# Varying a minibinder against a cupin domain

The target is an (S)-ureidoglycine aminohydrolase cupin domain-containing protein from Pseudomonadota, possibly just one domain of it. Its site is made of strands, loops and a helical stretch, with aromatic and aliphatic side chains set among many acidic ones.

Target sequence: MSKLIQDIAPLGAGIGEFTRLDYGMNESDWRAAQGPSGNYVIGWWEGKAGAVDFPATTADEAVWLVEGRIALTDVNGGRREFTAGQGYLLPAGFAGRWETIEDAKKFYVVLEPQQ

Starting binder, a helical protein of 94 residues: SEEDLSLEELKKRLRKALEKAEKEFKDEEEAVKLMKKVKENPEDEEAHAQLIFYSRYIEKLEKSELFLEVLKLMVNVREAKEKEDKAFESFFSQ

Predicted complex (target, then binder):
């Protein structure tokens, strides 16, 4: 059956069925849309300056940075910074360190590898 | 009311929820390591941040009512600790 206009999901934070998740840590997450089987998540994230080390991830994440500045550092010490107006793909299997250098906001899509 | 619980009672509840989550999500080895890190020291804010950050890449954790409970308890522990710290500061600033 054809999808209708009401089946279109707007991607603004807090619109429709998707609401802000406030973790009470220096970050908030907004879930704007997700796939029918849960194979992707689309949303917004904002966070204050800070850093976190993480092990190899299990899903791709496409990012468009809207505000601020962040850096990603791999396990060999390779480092790249990104600032507002830039996007990147964080591939599944990347392990390393995330730094929020200046308070940041990103639009993202997380896609699980097994489609 | 869960919001009136002491910091120590909240930490106990967080440990229990983490034990359940470790069992339910045992195949998520890295997430389980982070859950164990939080369980060992429920006030460890770095461990909280690591678990929250990493969980975003694990859809079944994000959709889990049990994991949502873990997240809420971590927030409650942090908030209870902040209240203790503010009460201490207020006492010494008078």
């Amino acid at each position: 059956m054809s999808k209708l206009i009401q089946d279109i999901a707007p991607l603004g934070a807090g619109i429709g069925e998707f609401t802000r998740l406030d973790y009470g840590m220096n970050e908030s997450d907004w879930r704007a849309a997700q796939g029918p089987s849960g194979n992707y998540v689309i949303g917004w994230w904002e966070g204050k300056a800070g850093a976190v080390d993480f092990p190899a991830t299990t899903a791709d994440e496409a990012v468009w940075l809207v505000e601020g500045r962040i850096a990603l550092t791999d396990v060999n010490g390779g480092r790249r910074e990104f600032t507002a107006g830039q996007g990147y793909l964080l591939p599944a299997g990347f392990a390393g360190r995330w730094e929020t250098i200046e308070d940041a906001k990103k639009f993202y899509v997380v896609l699980e590898p097994q489609q | 009311s869960e919001e009136d619980l002491s910091l120590e009672e909240l930490k106990k509840r967080l440990r229990k929820a983490l034990e359940k989550a470790e069992k339910e999500f045992k195949d998520e080895e890295e997430a389980v390591k982070l859950m164990k890190k939080v369980k060992e020291n429920p006030e460890d804010e770095e461990a909280h941040a690591q678990l929250i950050f990493y969980s975003r890449y694990i859809e079944k954790l994000e959709k889990s009512e049990l994991f949502l409970e873990v997240l809420k308890l971590m927030v409650n522990v942090r908030e209870a600790k902040e209240k203790e710290d503010k009460a201490f500061e207020s006492f010494f600033s008078q």

The binder's helix 3 supplies most of the contact, flanked by helices 2, 4 and 5. Each step mutates the baseline, the best design so far, and mutations carry forward only when the variant improves on it. All structures and changes in binding described here are predictions, not measurements.

## Step 1: p.Glu30Asp/p.Lys63Asp

Binder Glu30, in helix 2, rests on target Pro55, and Lys63, in helix 4, lies against target Gln34. With both changed to aspartate, the modelled interaction gets weaker. No reliable pose emerges, so the new contacts are unknown; the shorter side chains may fail to reach their partners.

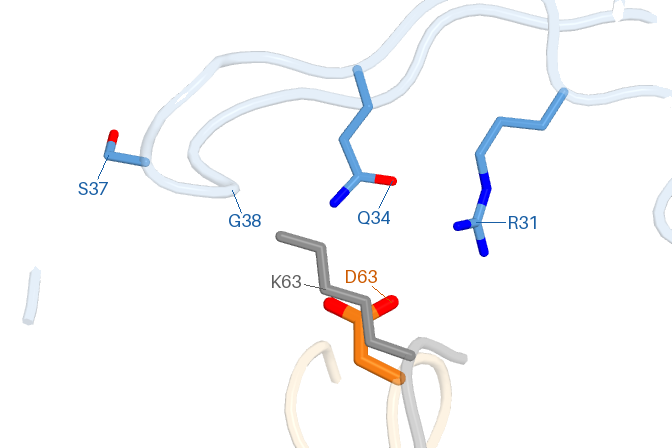
Binder p.Lys63Asp, with the old side chain gray, the new one orange, and target Arg31, Gln34, Ser37 and Gly38 blue. The close-ups each come from a single predicted structure, whose polar contacts are dashed; some don't hold up in repeat predictions, and the text doesn't count them.

## Step 2: p.Glu30Leu/p.Arg56Lys

Binder Glu30 touches target Pro55, while Arg56, in helix 3, leans on target Tyr23 and forms salt bridges with Glu27 and Asp29. The modelled interaction becomes much weaker, and the binder's placement is uncertain. Lysine keeps the charge but lacks arginine's broad guanidinium group, which may be needed to span the acids. Leu30 could also contribute.

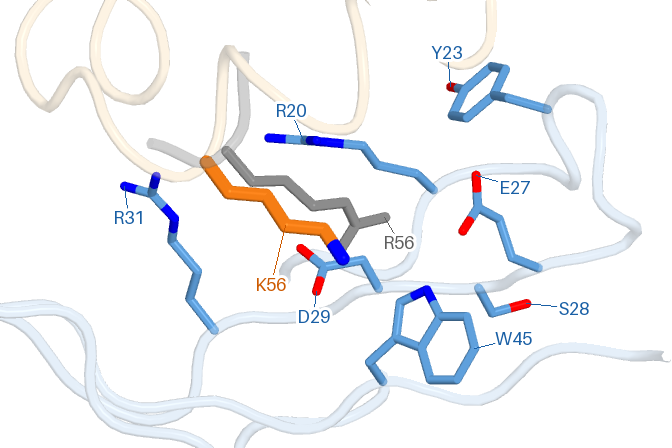
Binder p.Arg56Lys near target Tyr23, Glu27, Asp29 and Arg31.

## Step 3: p.Tyr57Gln/p.Glu59Leu

Binder Tyr57, in helix 3, contacts target Thr57, Glu61 and Leu90, hydrogen bonding to Glu61 and, through its backbone, Thr58. Binder Glu59, in helix 4, meets target Gly38 and bonds through its backbone to the like-charged Glu112. Predicted binding stays about level.

Gln57 keeps only target Thr57, whereas Leu59 spreads over target Asn39, Tyr40, Val41, Val110 and Glu112. A hydrophobic gain at one position may offset a loss at the other.

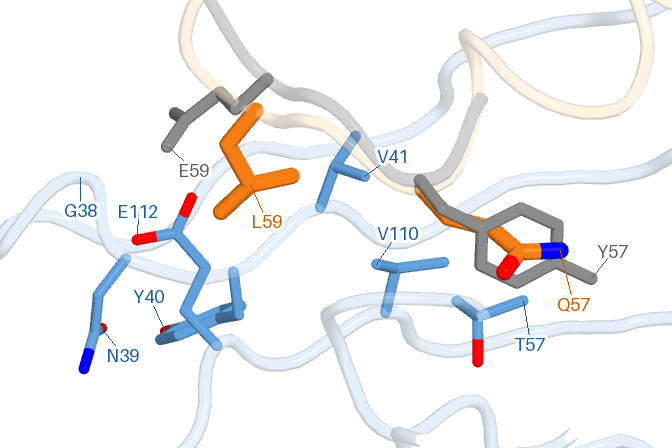
Binder p.Tyr57Gln/p.Glu59Leu with target Tyr40, Val41, Thr57, Val110 and Glu112.

## Step 4: p.Glu30Asp/p.Ile52His

Binder Glu30 sits on target Pro55, and Ile52, in helix 3, on target Tyr23. The result is a weaker modelled interaction, without a dependable pose. Polar histidine may suit the tyrosine ring less well, but Asp30 also appears in step 1 and could explain both losses.

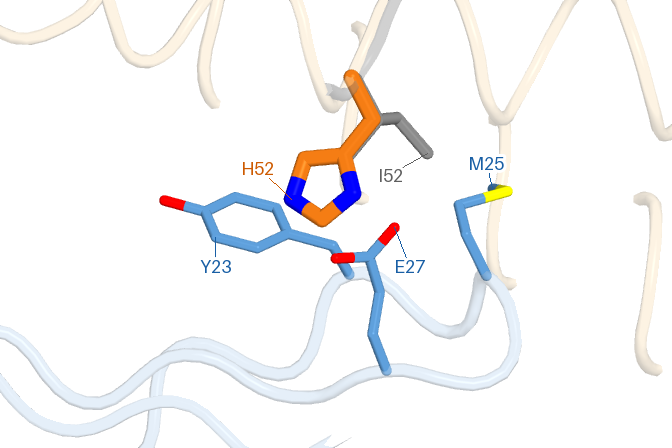
Binder p.Ile52His beside target Tyr23, Met25 and Glu27.

## Step 5: p.Phe53Met/p.Val75Asp

Binder Phe53, in helix 3, nestles against target Val52, Phe54 and Trp98; Val75, in helix 5, touches target Tyr23. The modelled interaction weakens sharply, leaving the geometry unresolved. Flexible methionine probably fits this aromatic patch less well than a ring, and Asp75 may be repelled by target Asp22.

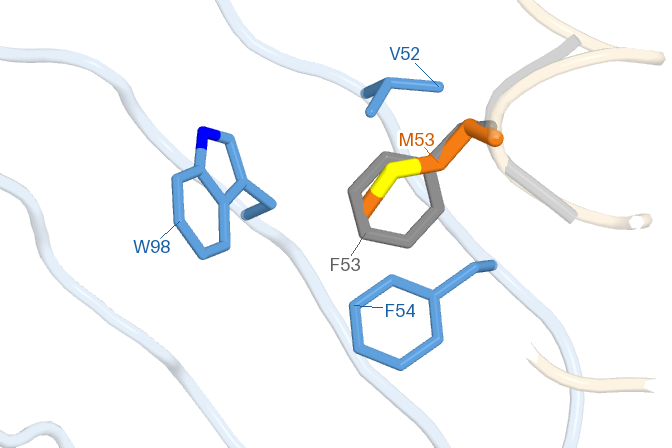
Binder p.Phe53Met with target Val52, Phe54 and Trp98.

## Step 6: p.Glu30Phe/p.Arg78Met

Binder Glu30 meets target Pro55, and Arg78, in helix 5, only grazes target Gly24 and Met25. Making both hydrophobic leaves the modelled interaction far weaker. There is no trustworthy pose, and the modest original contacts do not explain so large a loss.

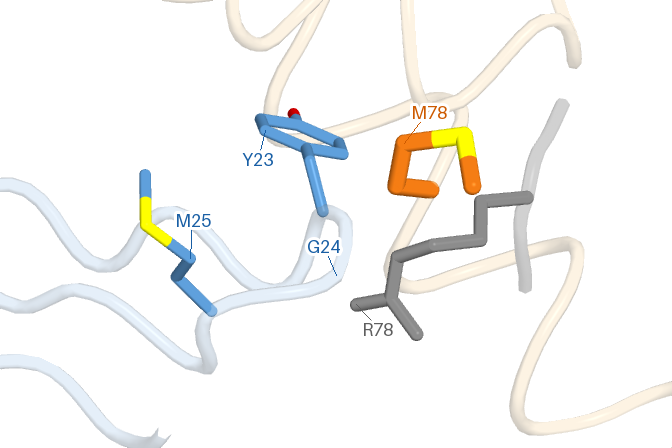
Binder p.Arg78Met near target Tyr23, Gly24 and Met25.

## Step 7: p.Gln50Phe/p.Tyr57Arg

Binder Gln50, in helix 3, lies on target Val52 and hydrogen bonds to the backbone of Asp53. Binder Tyr57 bonds to target Glu61 beside Leu90. Predicted binding falls steeply, with no clear arrangement. Phenylalanine cannot supply glutamine's hydrogen bond, a plausible cost, and arginine may sit poorly beside the leucine.

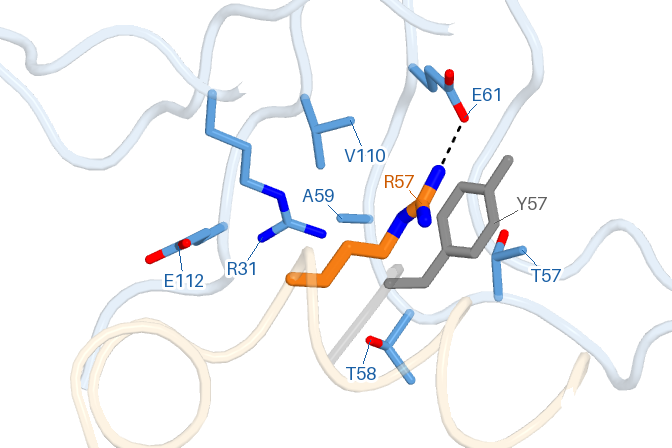
Binder p.Tyr57Arg among target Arg31, Thr57, Glu61 and Glu112.

## Step 8: p.Tyr54Leu/p.Arg78Phe

Binder Tyr54, in helix 3, runs along the target loop from Pro55 to Thr57, hydrogen bonding to the Ala56 backbone. Binder Arg78 brushes target Gly24 and Met25. This pair weakens the modelled interaction. The pose is unsettled, but leucine lacks both ring and hydroxyl, so a looser hold on the loop is plausible.

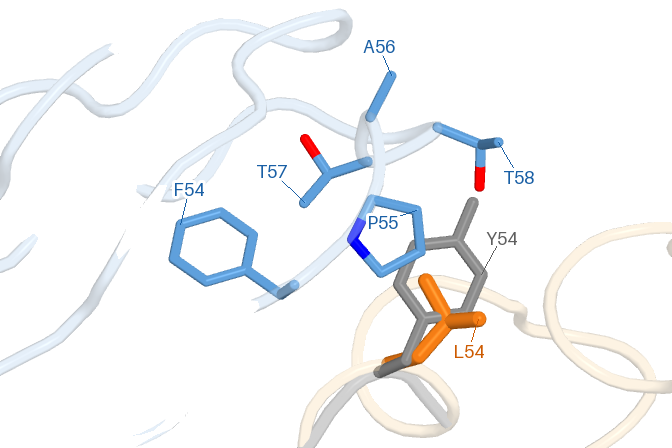
Binder p.Tyr54Leu beside target Pro55, Ala56 and Thr57.

## Step 9: p.Arg56Val/p.Leu71Trp

Binder Arg56 pairs with target Glu27 and Asp29, and Leu71, in helix 5, just reaches target Tyr23. A much weaker modelled interaction follows, with no convincing placement. Valine cannot form salt bridges, which probably matters, though bulky tryptophan may also crowd the interface.

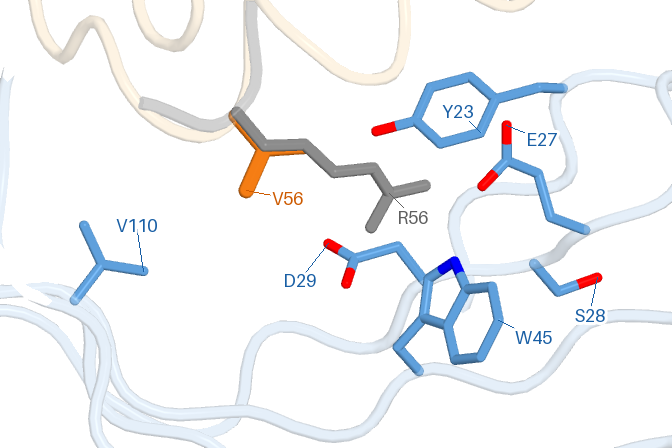
Binder p.Arg56Val, laid onto the baseline's pose, near target Tyr23, Glu27 and Asp29.

## Step 10: p.Gln50His/p.Phe53Trp

Binder Gln50 bonds to the backbone of target Asp53, and Phe53 occupies the target patch of Val52, Phe54 and Trp98. The modelled interaction is far weaker, and new contacts cannot be assigned. Tryptophan may be too large for the patch, or histidine may miss the backbone bond.

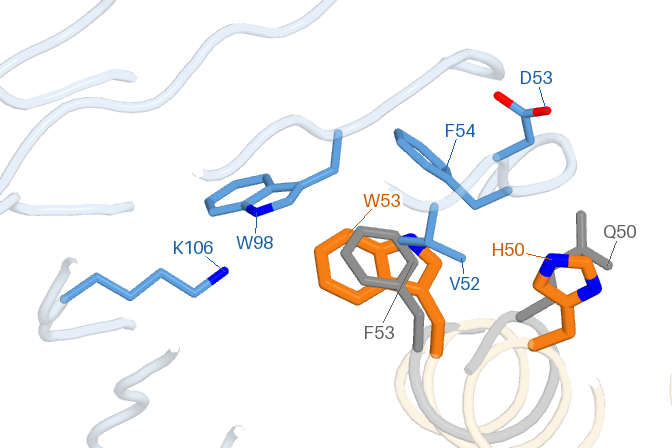
Binder p.Gln50His/p.Phe53Trp with target Val52, Asp53, Phe54 and Trp98.

## Step 11: p.Phe53Asn/p.Arg78Lys

Binder Phe53 contacts the target's aromatic patch, while Arg78 skims target Gly24 and Met25. Predicted binding drops heavily and no firm pose results. Since lysine preserves the charge at a marginal contact, replacing the ring with a small polar amide is the likelier cause.

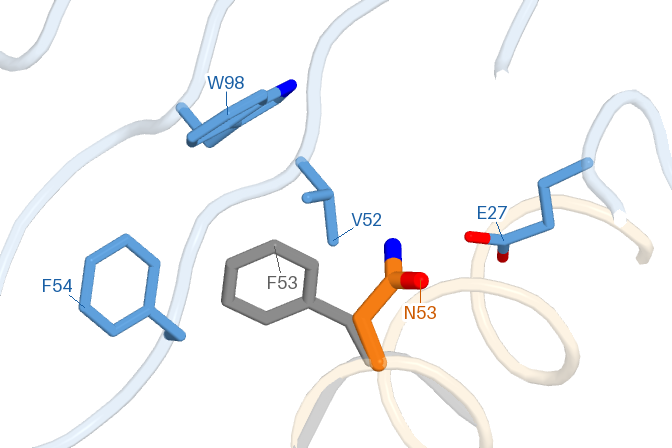
Binder p.Phe53Asn, superimposed on the baseline's pose, with target Val52, Phe54 and Trp98.

## Step 12: p.Phe53Lys/p.Ile58Thr

Binder Phe53 faces the same patch, and the loop residue Ile58 lightly touches target Thr58. The modelled interaction gets much weaker, its geometry doubtful. Burying a charge among hydrophobic residues is probably costly. Every replacement of Phe53 accompanies a large loss, although none is tested alone.

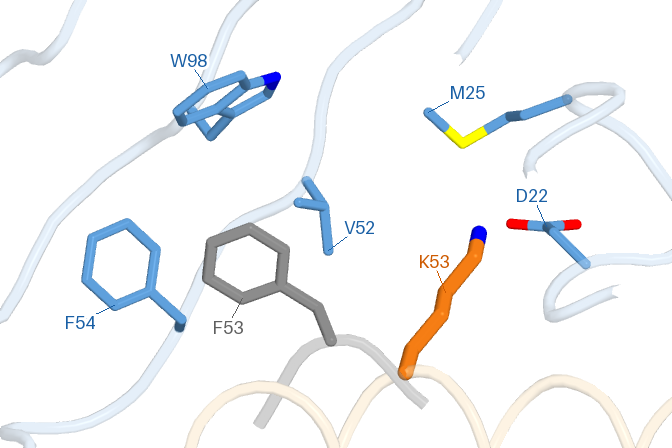
Binder p.Phe53Lys with target Val52, Phe54 and Trp98.

## Step 13: p.Tyr57His/p.Val75Leu

Binder Tyr57 lies against target Thr57, Glu61 and Leu90, and Val75 against target Tyr23. Here the modelled interaction weakens. The smaller ring may lose packing, or leucine may fit awkwardly; no reliable structure distinguishes these possibilities.

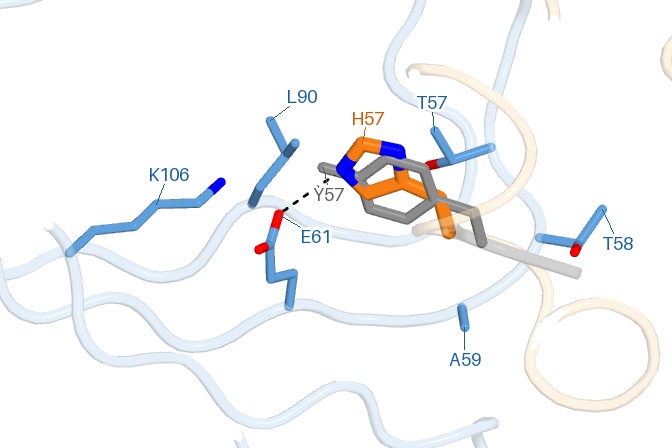
Binder p.Tyr57His near target Thr57, Glu61 and Leu90.

## Step 14: p.Ile52Phe/p.Glu59Arg

Binder Ile52 touches target Tyr23, and Glu59 sits by target Gly38 and Glu112. The modelled interaction is essentially unchanged.

Phe52 keeps target Tyr23 and adds Glu27. Arg59 hydrogen bonds to target Gln34 and the Gly38 backbone, and reaches Val41. However, binder Arg56 loses its bridge to target Glu27 and lies near the positive Lys106, so gains and losses may cancel.

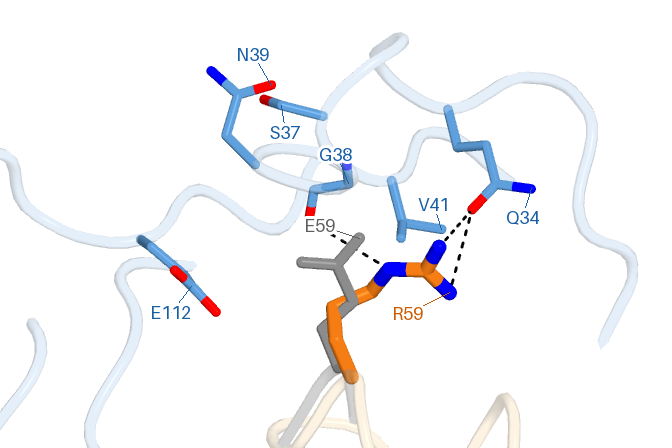
Binder p.Glu59Arg among target Gln34, Gly38, Val41 and Glu112.

## Step 15: p.Tyr57His/p.Glu62Ala

Binder Tyr57 bonds to target Glu61, and Glu62, in helix 4, forms a salt bridge with target Arg31. Predicted binding holds roughly steady.

His57 loses target Leu90 but retains Thr57 and the Glu61 hydrogen bond. Ala62 scarcely reaches target Arg31, and binder Arg56 gains contact with target Tyr108. The Glu62 salt bridge seems dispensable here, and the tolerance of histidine casts suspicion on Leu75 in step 13.

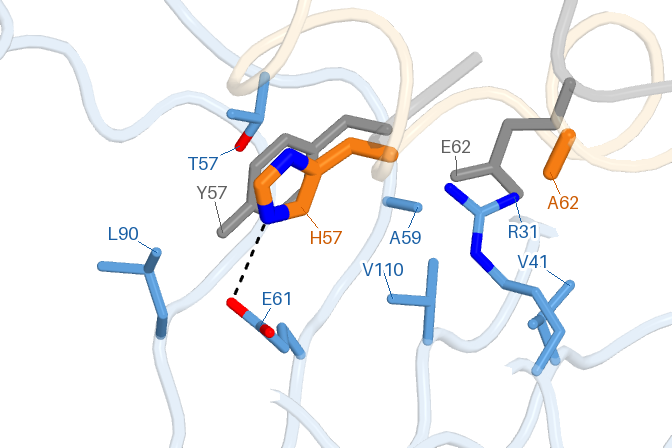
Binder p.Tyr57His/p.Glu62Ala with target Arg31, Thr57, Glu61 and Leu90.

## Step 16: p.Glu45Asp/p.Tyr54Glu

Binder Glu45, in helix 3, makes glancing contact with target Met25, while Tyr54 covers target Pro55, Ala56 and Thr57. The modelled interaction weakens greatly, with no well-defined pose. As in step 8, losing tyrosine is a likely cause: glutamate offers no ring and brings more negative charge to an acidic site.

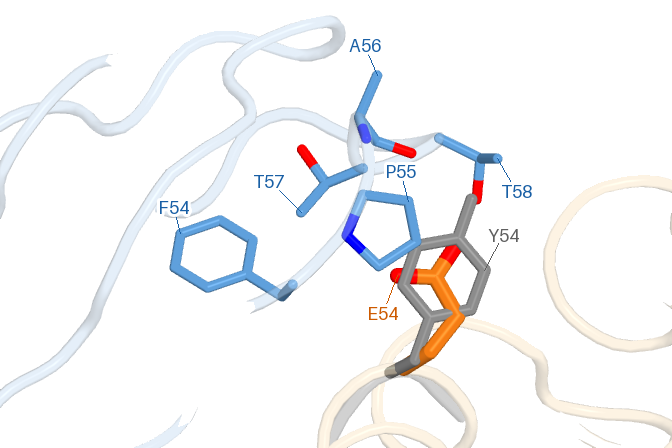
Binder p.Tyr54Glu beside target Pro55, Ala56 and Thr57.

## Step 17: p.Glu59Ile/p.Glu62Asp

Binder Glu59 lies close to the negative target Glu112, and Glu62 pairs with target Arg31. The modelled interaction gets much stronger, and this variant becomes the baseline.

Ile59 covers target Asn39, Tyr40, Val41, Val110 and Glu112, keeping the backbone bond to Glu112, while Asp62 preserves the bridge to target Arg31. Binder Arg56 trades target Glu27 for Glu61 and nears Lys106; binder Arg78 bonds to the backbone of target Tyr23. Exchanging repulsion for hydrophobic packing probably helps, consistent with step 3, although neither mutation is isolated.

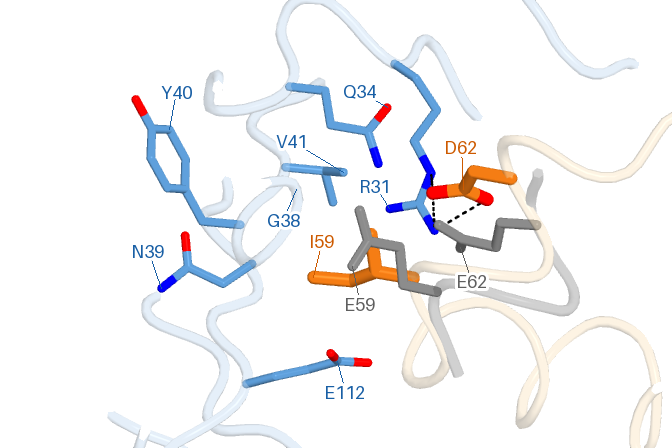
Binder p.Glu59Ile/p.Glu62Asp with target Arg31, Asn39, Tyr40, Val41 and Glu112.

## Step 18: p.Glu30Met/p.Ile59Pro

Binder Glu30 rests on target Pro55, and the new Ile59 on the target surface around Val41 and Val110. Against this baseline, the modelled interaction is far weaker.

Met30 still touches target Pro55, but Pro59 loses target Val110 and the backbone bond to Glu112. Proline has less reach, a constrained backbone and no amide hydrogen, which may explain the loss, though Met30 could share responsibility.

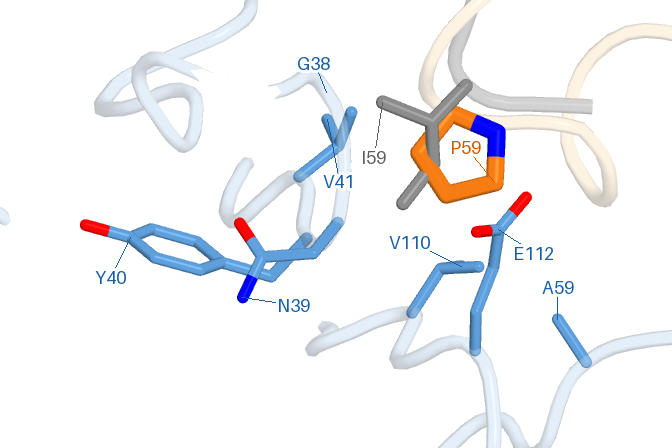
Binder p.Ile59Pro near target Tyr40, Val41, Val110 and Glu112.

## Step 19: p.Glu45His/p.Val75Lys

Binder Glu45 hardly reaches target Met25, and Val75 leans on target Tyr23. The modelled interaction strengthens, so both mutations join the baseline.

His45 settles against target Met25, and Lys75 forms a salt bridge with target Asp22. Binder Arg56 returns from target Glu61 to Glu27, away from Lys106. Closer packing and better charge matching may both contribute.

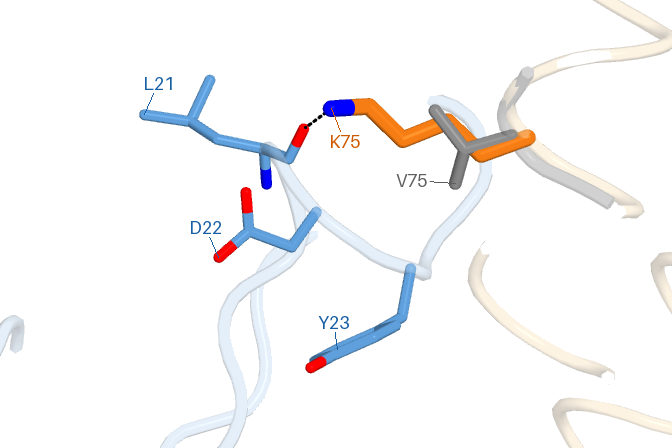
Binder p.Val75Lys beside target Leu21, Asp22 and Tyr23.

## The resulting design

The best design carries p.Glu45His/p.Glu59Ile/p.Glu62Asp/p.Val75Lys, from steps 17 and 19. Its modelled interaction is much stronger than the starting design's, and its interface is confidently predicted.

Final sequence: SEEDLSLEELKKRLRKALEKAEKEFKDEEEAVKLMKKVKENPEDHEAHAQLIFYSRYIIKLDKSELFLEVLKLMKNVREAKEKEDKAFESFFSQ

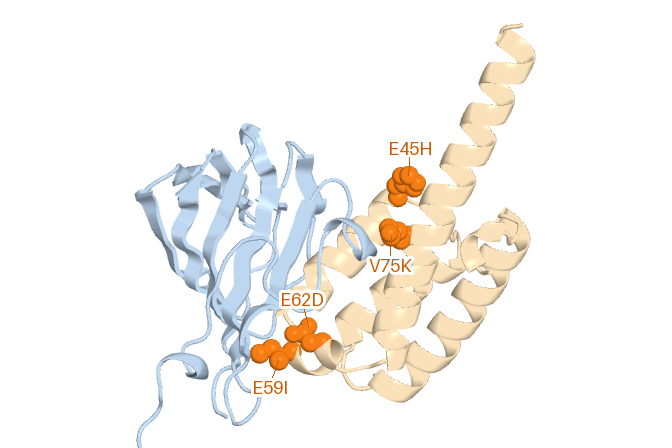
The whole final complex, with the target pale blue, the binder pale orange and the side chains that differ from the start as orange spheres.

## What this target wants from a binder

Because mutations come in pairs, preferences at single positions remain inferences. On binder helix 3, the predictions favor Phe53 against target Val52, Phe54 and Trp98, Tyr54 along the target's Pro55 loop, and Arg56 bridging target Glu27 and Asp29. Binder Gln50 adds a hydrogen bond to the target backbone, and position 57 suits a ring that bonds to target Glu61: tyrosine, or possibly histidine.

Around this core, the predictions favor a branched hydrophobic residue at binder position 59, facing target Val41 and Val110, together with aspartate at 62 near target Arg31. They also favor lysine at 75 opposite target Asp22, paired with histidine at 45 against target Met25.

They argue against replacing binder Phe53, Tyr54 or Arg56, against proline at 59, and against acids at 59 or 75, where the target is already negative. Variants that change binder Glu30, Gln50 or Arg78 all lose predicted strength too, so the cautious choice is to keep those residues.